This site on a DUF427 domain-containing protein from an unclassified Marinomonas poses a mixed chemical problem. Aromatic and aliphatic side chains lie among charged groups and exposed loop backbone, so a binder has to cover greasy surface without stranding polar atoms. The binder here is a nanobody, and both chains are numbered sequentially rather than by an antibody scheme. All structures are computed, and every verdict on binding is a prediction from a modeled interface, not a measurement.

Target: MLKKAPGFIDNPLHKIVITPSNTTAKVSYEGHVIAMSSHLLILDEAGLSKVVYIPVKDIKMSLLAENQHKTYCPYKGHASYWSLMLEKKTIENLAWGYKSPFLECESLINHLAFYQNKVEIELIG

Starting nanobody: DVQLVESGGGLVQPGGSLRLSCAASESISSIDGMAWYRQGPGEQRELVAVIEYIGLARYADSVKGRFTISRDNAKNMVYLLMSNLRPEDTAVYYCNRYGGTPWGQGTQVTVSS

Predicted starting complex, target first:
Amino acid sequence: MLKKAPGFIDNPLHKIVITPSNTTAKVSYEGHVIAMSSHLLILDEAGLSKVVYIPVKDIKMSLLAENQHKTYCPYKGHASYWSLMLEKKTIENLAWGYKSPFLECESLINHLAFYQNKVEIELIG
Amino acid sequence: DVQLVESGGGLVQPGGSLRLSCAASESISSIDGMAWYRQGPGEQRELVAVIEYIGLARYADSVKGRFTISRDNAKNMVYLLMSNLRPEDTAVYYCNRYGGTPWGQGTQVTVSS
């Protein structure tokens, strides 16, 4: 059972809106396709740049390894991080997600987001 | 709880620059977002910029292109480089973890001719 986010108590004007999108996203690194999905969640938070979340079922999880690092967000919960494991290199912390998000962000369960500065994210109409 | 101490404010002419610093009493590497907020006279505190754990920065529209947030997790420092300052940027600037409490004393920035 998910808990309510404490951040909204202290900052009640903070807004998070999560919207489904049928736009296709393709995530790749140096030609390696990591994810491809038409079942996206678009996170719009406090007027900041939007973030694309991709269902884990559409991600090549065999290419990813979860590391030990965790962070905490008082609106979304504890974030876990994944690295890309290629044959000759590791690209650290290129994806994140919330395994047990706060109730207000429940839809993010089983979704990951990717850092735009580490991967290519192509939105295909 | 992490204590945060803001510094680097001052009086500056329009078009000028300032660099704000935020020193944390404990490691910030477990904190997803570190943020700068500001509160002008008679106004509510507003989010200015946030920088996430791995360095992805996001900004309020009013400061985009003029302000740069950065963080140094090893030194437990967060910075806000403010350029092309305008009188409406006059405020007390606060550093905090994104959505966190309590608030520090802040650092005053005054943009005036």
């Amino acid at each position: 059972m998910l808990k309510k986010a404490p951040g909204f108590i202290d900052n009640p004007l903070h807004k998070i809106v999560i919207t489904p999108s049928n736009t296709t996203a393709k995530v790749s690194y140096e030609g390696h396709v990591i994810a491809m999905s038409s079942h996206l969640l678009i996170l719009d938070e406090a007027g900041l740049s939007k973030v694309v979340y991709i269902p884990v079922k559409d991600i090549k999880m065999s290419l990813l390894a979860e590391n030990q690092h965790k962070t905490y967000c008082p609106y979304k919960g504890h974030a876990s991080y994944w690295s890309l494991m290629l044959e000759k290199k590791t690209i650290e912390n290129l994806a994140w997600g919330y395994k047990s998000p706060f109730l207000e962000c429940e839809s993010l369960i089983n979704h990951l987001a990717f850092y735009q500065n580490k991967v290519e994210i192509e939105l295909i109409g | 709880d992490v204590q945060l101490v803001e510094s680097g404010g001052g009086l500056v002419q329009p078009g000028g620059s300032l660099r704000l610093s935020c020193a944390a009493s404990e490691s910030i590497s477990s904190i997803d977002g570190m943020a700068w907020y500001r509160q002008g006279p008679g106004e509510q505190r507003e989010l200015v910029a946030v920088i996430e754990y791995i360095g992805l920065a996001r900004y309020a529209d009013s400061v985009k292109g003029r302000f740069t947030i950065s963080r140094d997790n090893a030194k437990n420092m967060v910075y806000l480089l403010m350029s092309n300052l305008r009188p409406e940027d006059t405020a007390v600037y606060y550093c905090n973890r994104y959505g966190g409490t309590p608030w520090g004393q802040g650092t005053q920035v005054t943009v005036s001719s």

## Variant 1: I31L/E52M

The replacements fall at the binder's Ile31 in CDR1 and Glu52 in CDR2, whose contacts are unknown because the starting design has no reliable pose. The variant is predicted to be far superior and becomes the baseline. Met52 rests against the target's Trp96, while Leu31 only grazes its Thr71 and Tyr72. Trading a charge for a hydrophobic chain beside an indole plausibly helps, though neither replacement is tested alone.

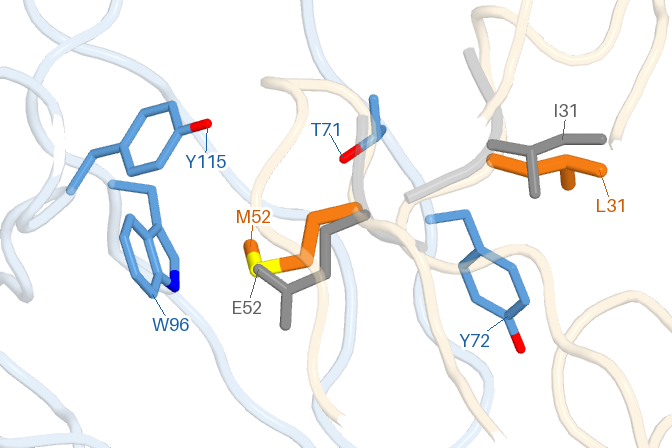
I31L/E52M near target Thr71, Tyr72, Trp96 and Tyr115, with old side chains gray, new ones orange and target residues blue. In every panel, a dashed line is a polar contact in that particular model; some don't hold up in repeat predictions, and the text doesn't count them.

## Variant 2: L56Y/R58Y

In CDR2, Leu56 lies against the target's Trp96 and Tyr115. Arg58 forms a salt bridge with target Glu45, touches Leu48 and Val51, and hydrogen-bonds to the Ser49 backbone. This variant ranks worse. Tyr56 keeps the leucine's partners, but Tyr58 retains only Leu48, so the missing charge pair is a likely cost.

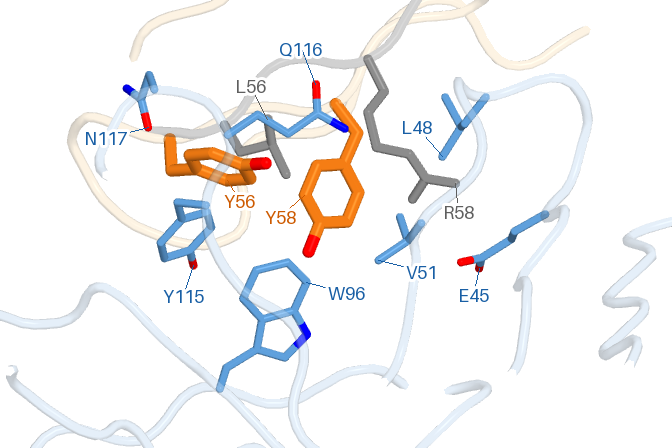
L56Y/R58Y with target Glu45, Leu48, Val51, Trp96 and Tyr115.

## Variant 3: D32L/I54R

Asp32 in CDR1 pairs backbones with the target's Tyr72, touches its Cys73 and hydrogen-bonds to its Tyr98. Ile54 in CDR2 nestles among target Tyr81, Asn93, Trp96 and Tyr115. By the model, the variant is far less likely to bind. Leu32 keeps only Cys73. Arg54 finds new hydrogen bonds but leaves Tyr81 and Trp96, and brings a positive charge near target Lys118. Either replacement could be costly.

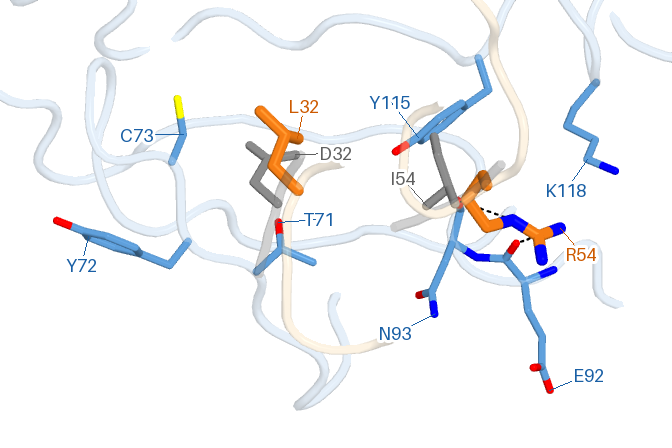
D32L/I54R with target Tyr72, Cys73, Asn93, Tyr115 and Lys118.

## Variant 4: I54P/L56I

The binder's Ile54 and Leu56 both cover the target's Trp96 and Tyr115. This pair of replacements is predicted to be very damaging. Both new residues reach Tyr115, but neither they nor the binder's Met52 touch Trp96, and CDR1 loses backbone hydrogen bonds. Proline and a beta-branched residue may distort the loop, even though it stays hydrophobic.

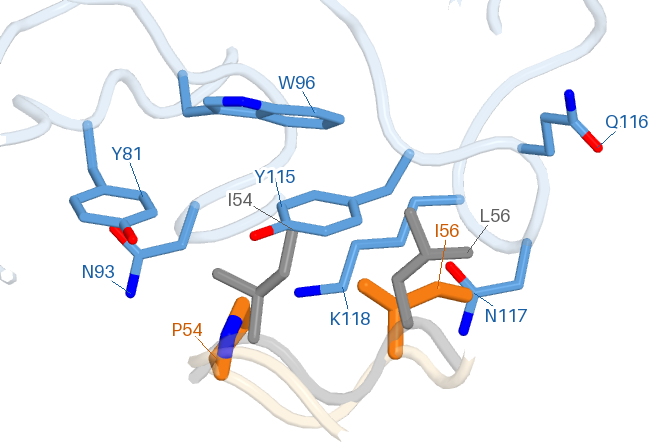
I54P/L56I with target Tyr81, Trp96, Tyr115 and Asn117.

## Variant 5: D32N/I54T

Here a neutral amide replaces the Asp32 that bonds to the target's Tyr98, and a smaller, polar residue replaces Ile54 in the aromatic cluster. The result ranks far worse. Asn32 hydrogen-bonds to target Thr71 and Tyr81 instead, while Thr54 touches only Tyr81. The new polar contacts apparently fail to make up for what is lost.

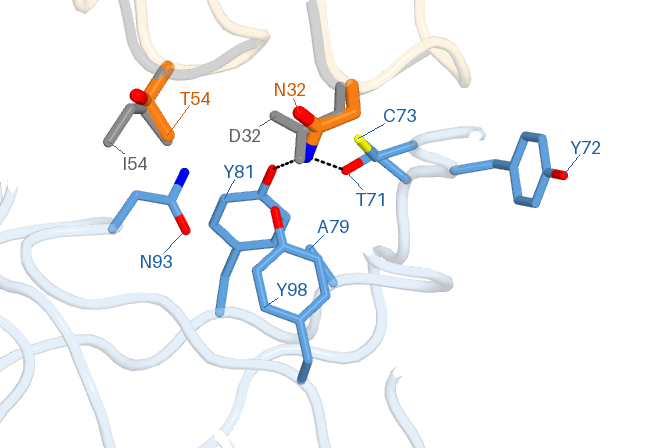
D32N/I54T with target Thr71, Tyr72, Tyr81, Asn93 and Tyr98.

## Variant 6: R58Q/Y59M

Arg58 supplies the salt bridge to the target's Glu45, and its CDR2 neighbor Tyr59 brushes target Gly47, Leu48 and Ser49. A much weaker binder is expected. Gln58 holds on to Leu48 alone, and Met59 makes no lasting contact. As in variant 2, losing the charge is a reasonable suspect.

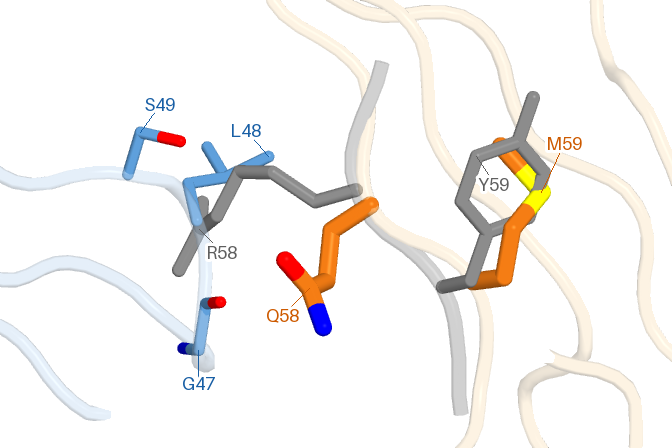
R58Q/Y59M near target Gly47, Leu48 and Ser49, with the old binder superimposed on the new pose.

## Variant 7: L56F

Only Leu56, which sits on the target's Trp96 and Tyr115, changes. The replacement is predicted to be advantageous and joins the baseline. Phe56 keeps both partners and extends to target Val51 and Gln116. The broad ring probably fills this patch better, outweighing the loss of Arg58's hydrogen bond to the target's Ser49 backbone.

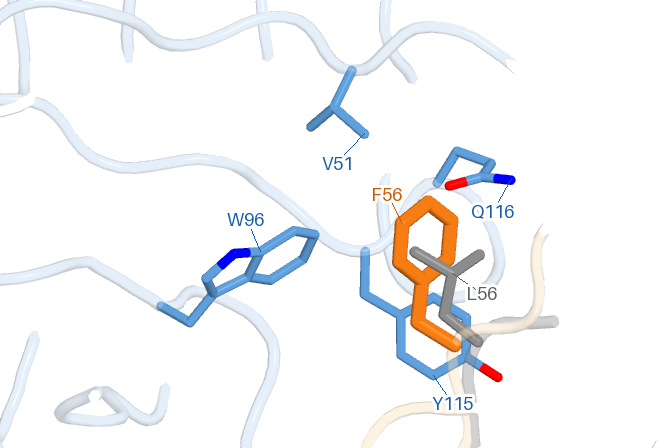
L56F with target Val51, Trp96, Tyr115 and Gln116.

## Variant 8: L31S/I54N

Leu31 only skims the target's Thr71 and Tyr72, whereas Ile54 is well embedded among its aromatics. The variant is far inferior by the score. Ser31 remains just as peripheral. Asn54 bonds to the target's Asn93 backbone but gives up Tyr81 and Trp96, and Met52 also comes off Trp96. The contacts point to position 54 as the likelier cause.

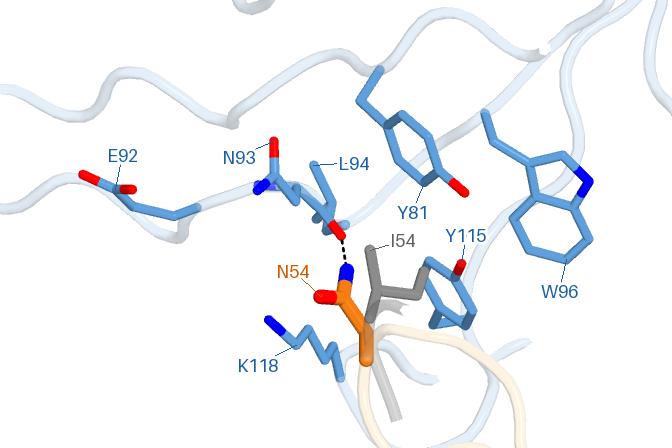
I54N with target Tyr81, Asn93, Trp96, Tyr115 and Lys118.

## Variant 9: G99H

Gly99 in CDR3 hydrogen-bonds through its backbone to the target's Asn11. With histidine there, the design ranks far worse. No reliable pose remains to inspect, but the position may lack room for a large side chain or need glycine's backbone freedom.

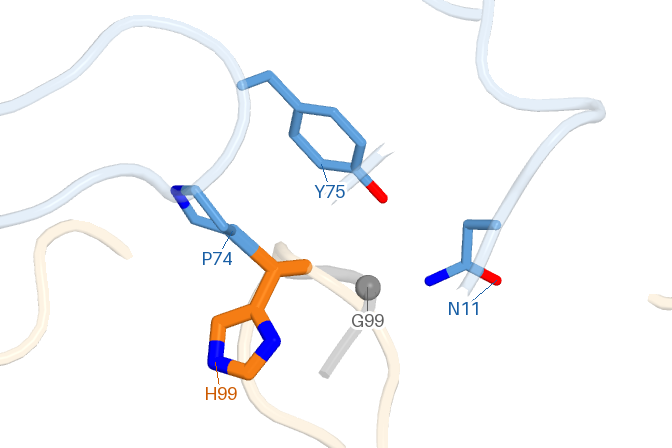
G99H with target Asn11, Pro74 and Tyr75.

## Variant 10: S30N/Y53F

Ser30 in CDR1 pairs backbones with the target's Tyr72, and Tyr53 in CDR2 leans on its His69, Thr71 and Tyr81. The model makes this variant less likely to bind. Asn30 preserves the pairing, while Phe53 loses Tyr81. The missing hydroxyl may matter, but the two effects cannot be separated.

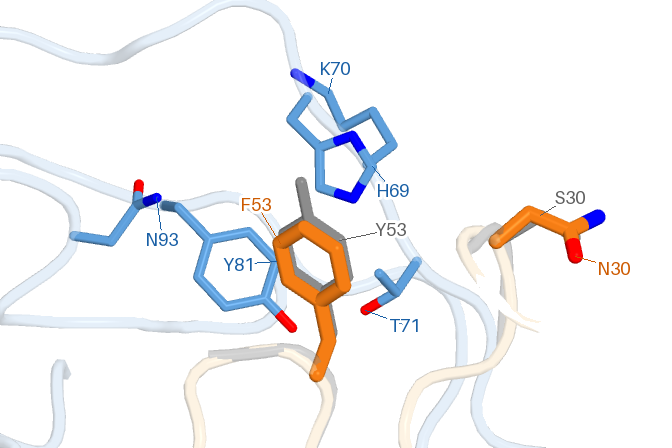
S30N/Y53F with target His69, Thr71 and Tyr81.

## Variant 11: D32I

Asp32, with its hydrogen bond to the target's Tyr98, is now replaced alone. The change is predicted to be highly damaging. Ile32 still contacts target Tyr72 and Cys73 and keeps the backbone pairing, but the Tyr98 bond is gone, as is binder Ser29's bond to target His69. Hydrophobic packing seems a poor substitute for the carboxylate.

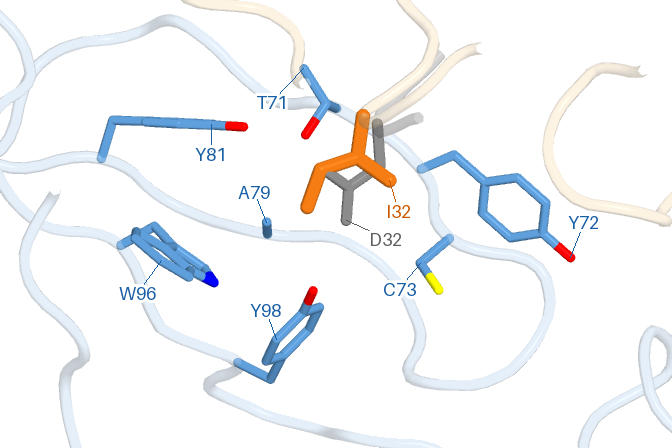
D32I with target Thr71, Tyr72, Cys73 and Tyr98.

## Variant 12: Y59R/Y98L

In this baseline, Tyr59 makes backbone hydrogen bonds with the target's Ser49. The binder's own Tyr98, in CDR3, contacts target His14, Glu45, Cys73 and Tyr75 and hydrogen-bonds to Glu45. The variant ranks far worse. Arg59 loses the Ser49 bonds, Leu98 keeps only Tyr75, and Phe56 and Arg58 both slip off target Val51. With both loops affected, the cause is ambiguous.

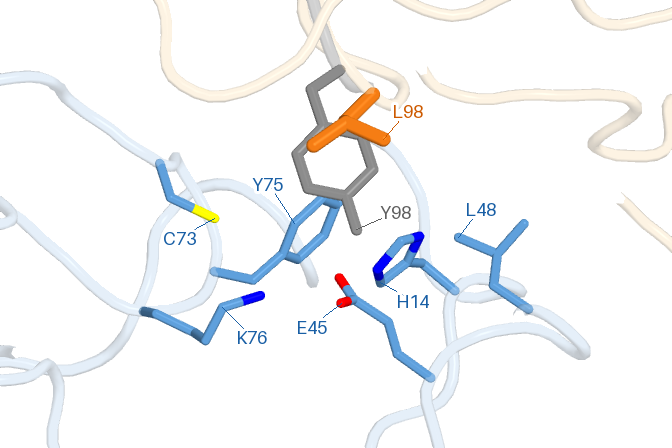
Y98L with target His14, Glu45, Cys73 and Tyr75.

## Variant 13: I54M

Methionine alone replaces the Ile54 that touches target Tyr81, Asn93, Trp96 and Tyr115. This is expected to be a weaker binder. Met54 keeps Asn93 and Tyr115 and reaches Lys118, but misses Tyr81 and Trp96. Isoleucine's compact, branched shape therefore appears to matter beyond its hydrophobicity.

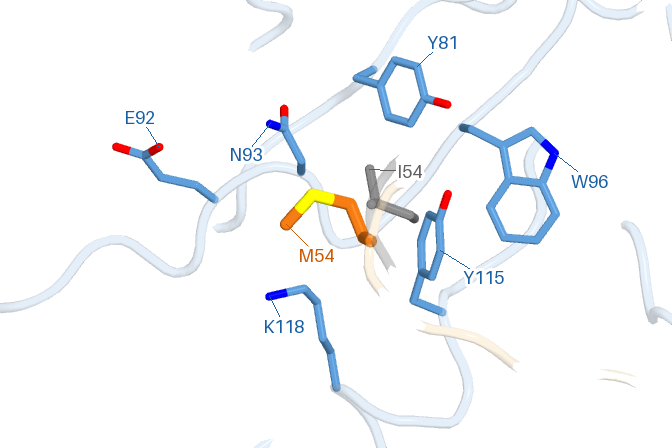
I54M with target Tyr81, Asn93, Trp96, Tyr115 and Lys118.

## Variant 14: F56Y/G99L

Phe56 spans the target's Val51, Trp96, Tyr115 and Gln116, and Gly99 bonds to its Asn11. The pair is far inferior by the score, and no dependable pose is found. Given G99H, losing the glycine could be explanation enough, so little can be concluded about Tyr56.

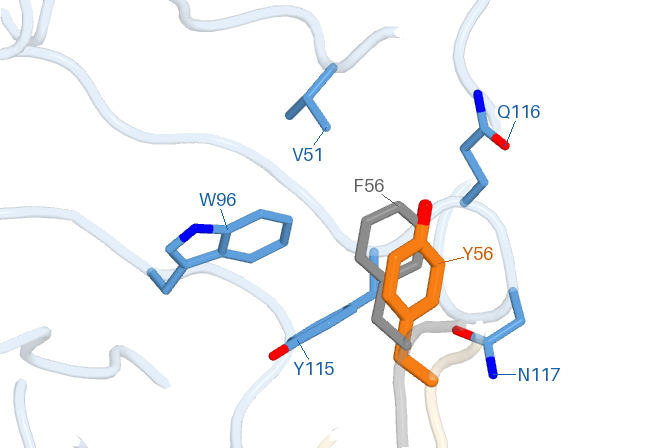
F56Y with target Val51, Trp96, Tyr115 and Gln116.

## Variant 15: R58T

Arg58 pairs with the target's Glu45 and lies along its Leu48, Ser49 and Val51, although target Lys76, also positive, is close. Threonine makes binding far less likely by the model, and the pose becomes uncertain. A short, neutral side chain presumably supplies neither the charge nor the long packing surface, consistent with variants 2 and 6.

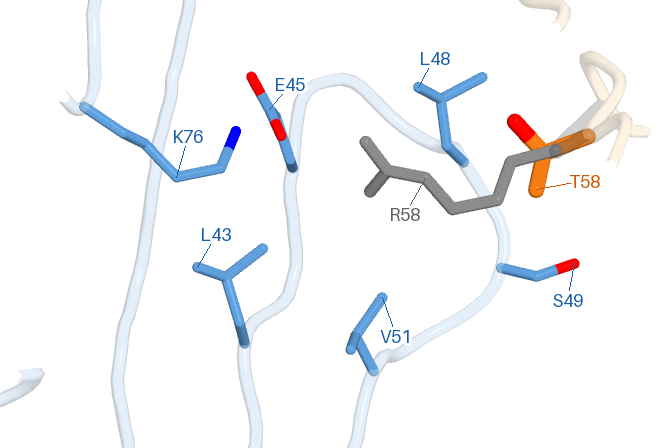
R58T with target Glu45, Leu48, Ser49, Val51 and Lys76.

## Variant 16: F56I

Isoleucine takes the place of the Phe56 ring that stretches from target Val51 to Gln116. The variant ranks far worse. Ile56 touches only the target's Tyr115, and the binder's Ser29, Ser30 and Asp32 lose their backbone hydrogen bonds. A poor fit here may shift the whole nanobody.

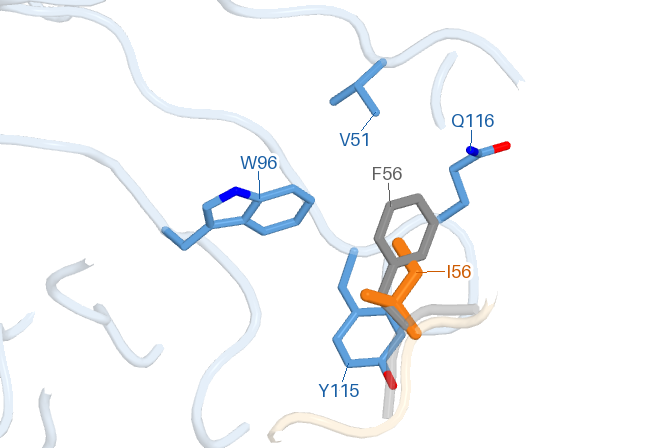
F56I with target Val51, Trp96, Tyr115 and Gln116.

## Variant 17: L31S/Y98L

Leu31 makes only glancing contact with target Thr71 and Tyr72, while the binder's Tyr98 touches target His14, Glu45, Cys73 and Tyr75. Together the replacements are predicted to be advantageous, and both are kept. Ser31 stays peripheral, and Leu98 rests on His14 and Tyr75 without the tyrosine's hydrogen bonds. These contacts do not explain the gain. It does suggest that I54N and Y59R were the main liabilities in variants 8 and 12.

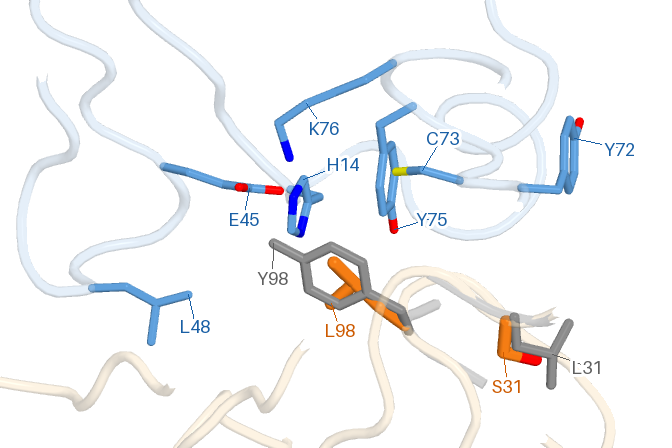
L31S/Y98L with target His14, Glu45, Tyr72, Cys73 and Tyr75.

## What the predictions favor

Variant 17 is the best design overall. It carries I31S/E52M/L56F/Y98L relative to the start, ranks far better, and has a confidently modeled interface.

Final nanobody: DVQLVESGGGLVQPGGSLRLSCAASESISSSDGMAWYRQGPGEQRELVAVIMYIGFARYADSVKGRFTISRDNAKNMVYLLMSNLRPEDTAVYYCNRLGGTPWGQGTQVTVSS

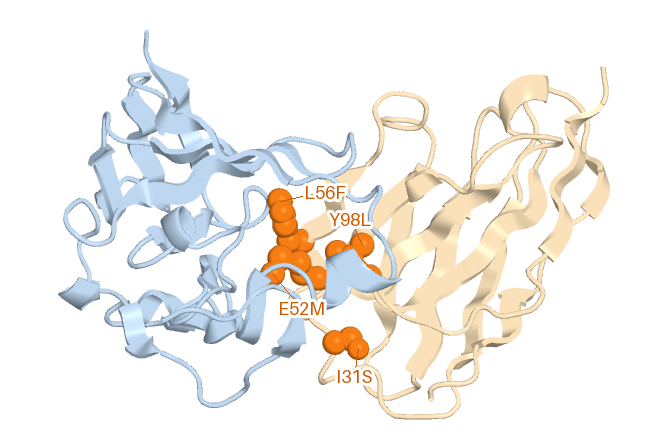
The final complex, with the target pale blue, the binder pale orange and side chains that differ from the start as orange spheres.

The predictions favor a hydrophobic CDR2 fitted to the target's Tyr81, Trp96 and Tyr115. That means branched isoleucine at binder position 54, a phenyl ring at 56 and probably methionine at 52, with Tyr53 alongside. Around this core they favor specific polar partners: the binder's Arg58 for target Glu45, and its Asp32 for target Tyr98. Backbone hydrogen bonds hold the edges, from CDR1 to target His69 and Tyr72, from binder Tyr59 to target Ser49, and from binder Gly99 to target Asn11. Positions 31 and 98 look more permissive, accepting serine and leucine together.

The changes to avoid, by these predictions, are removing the charge at 32 or 58, putting a bulky residue at 99, and swapping in hydrophobes of the wrong shape, such as Met54 or Ile56. Polar residues at 54 also look unfavorable, though they appear only in paired replacements: none of the hydrogen bonds gained there rescues a design that has lost its packing against the target's Trp96.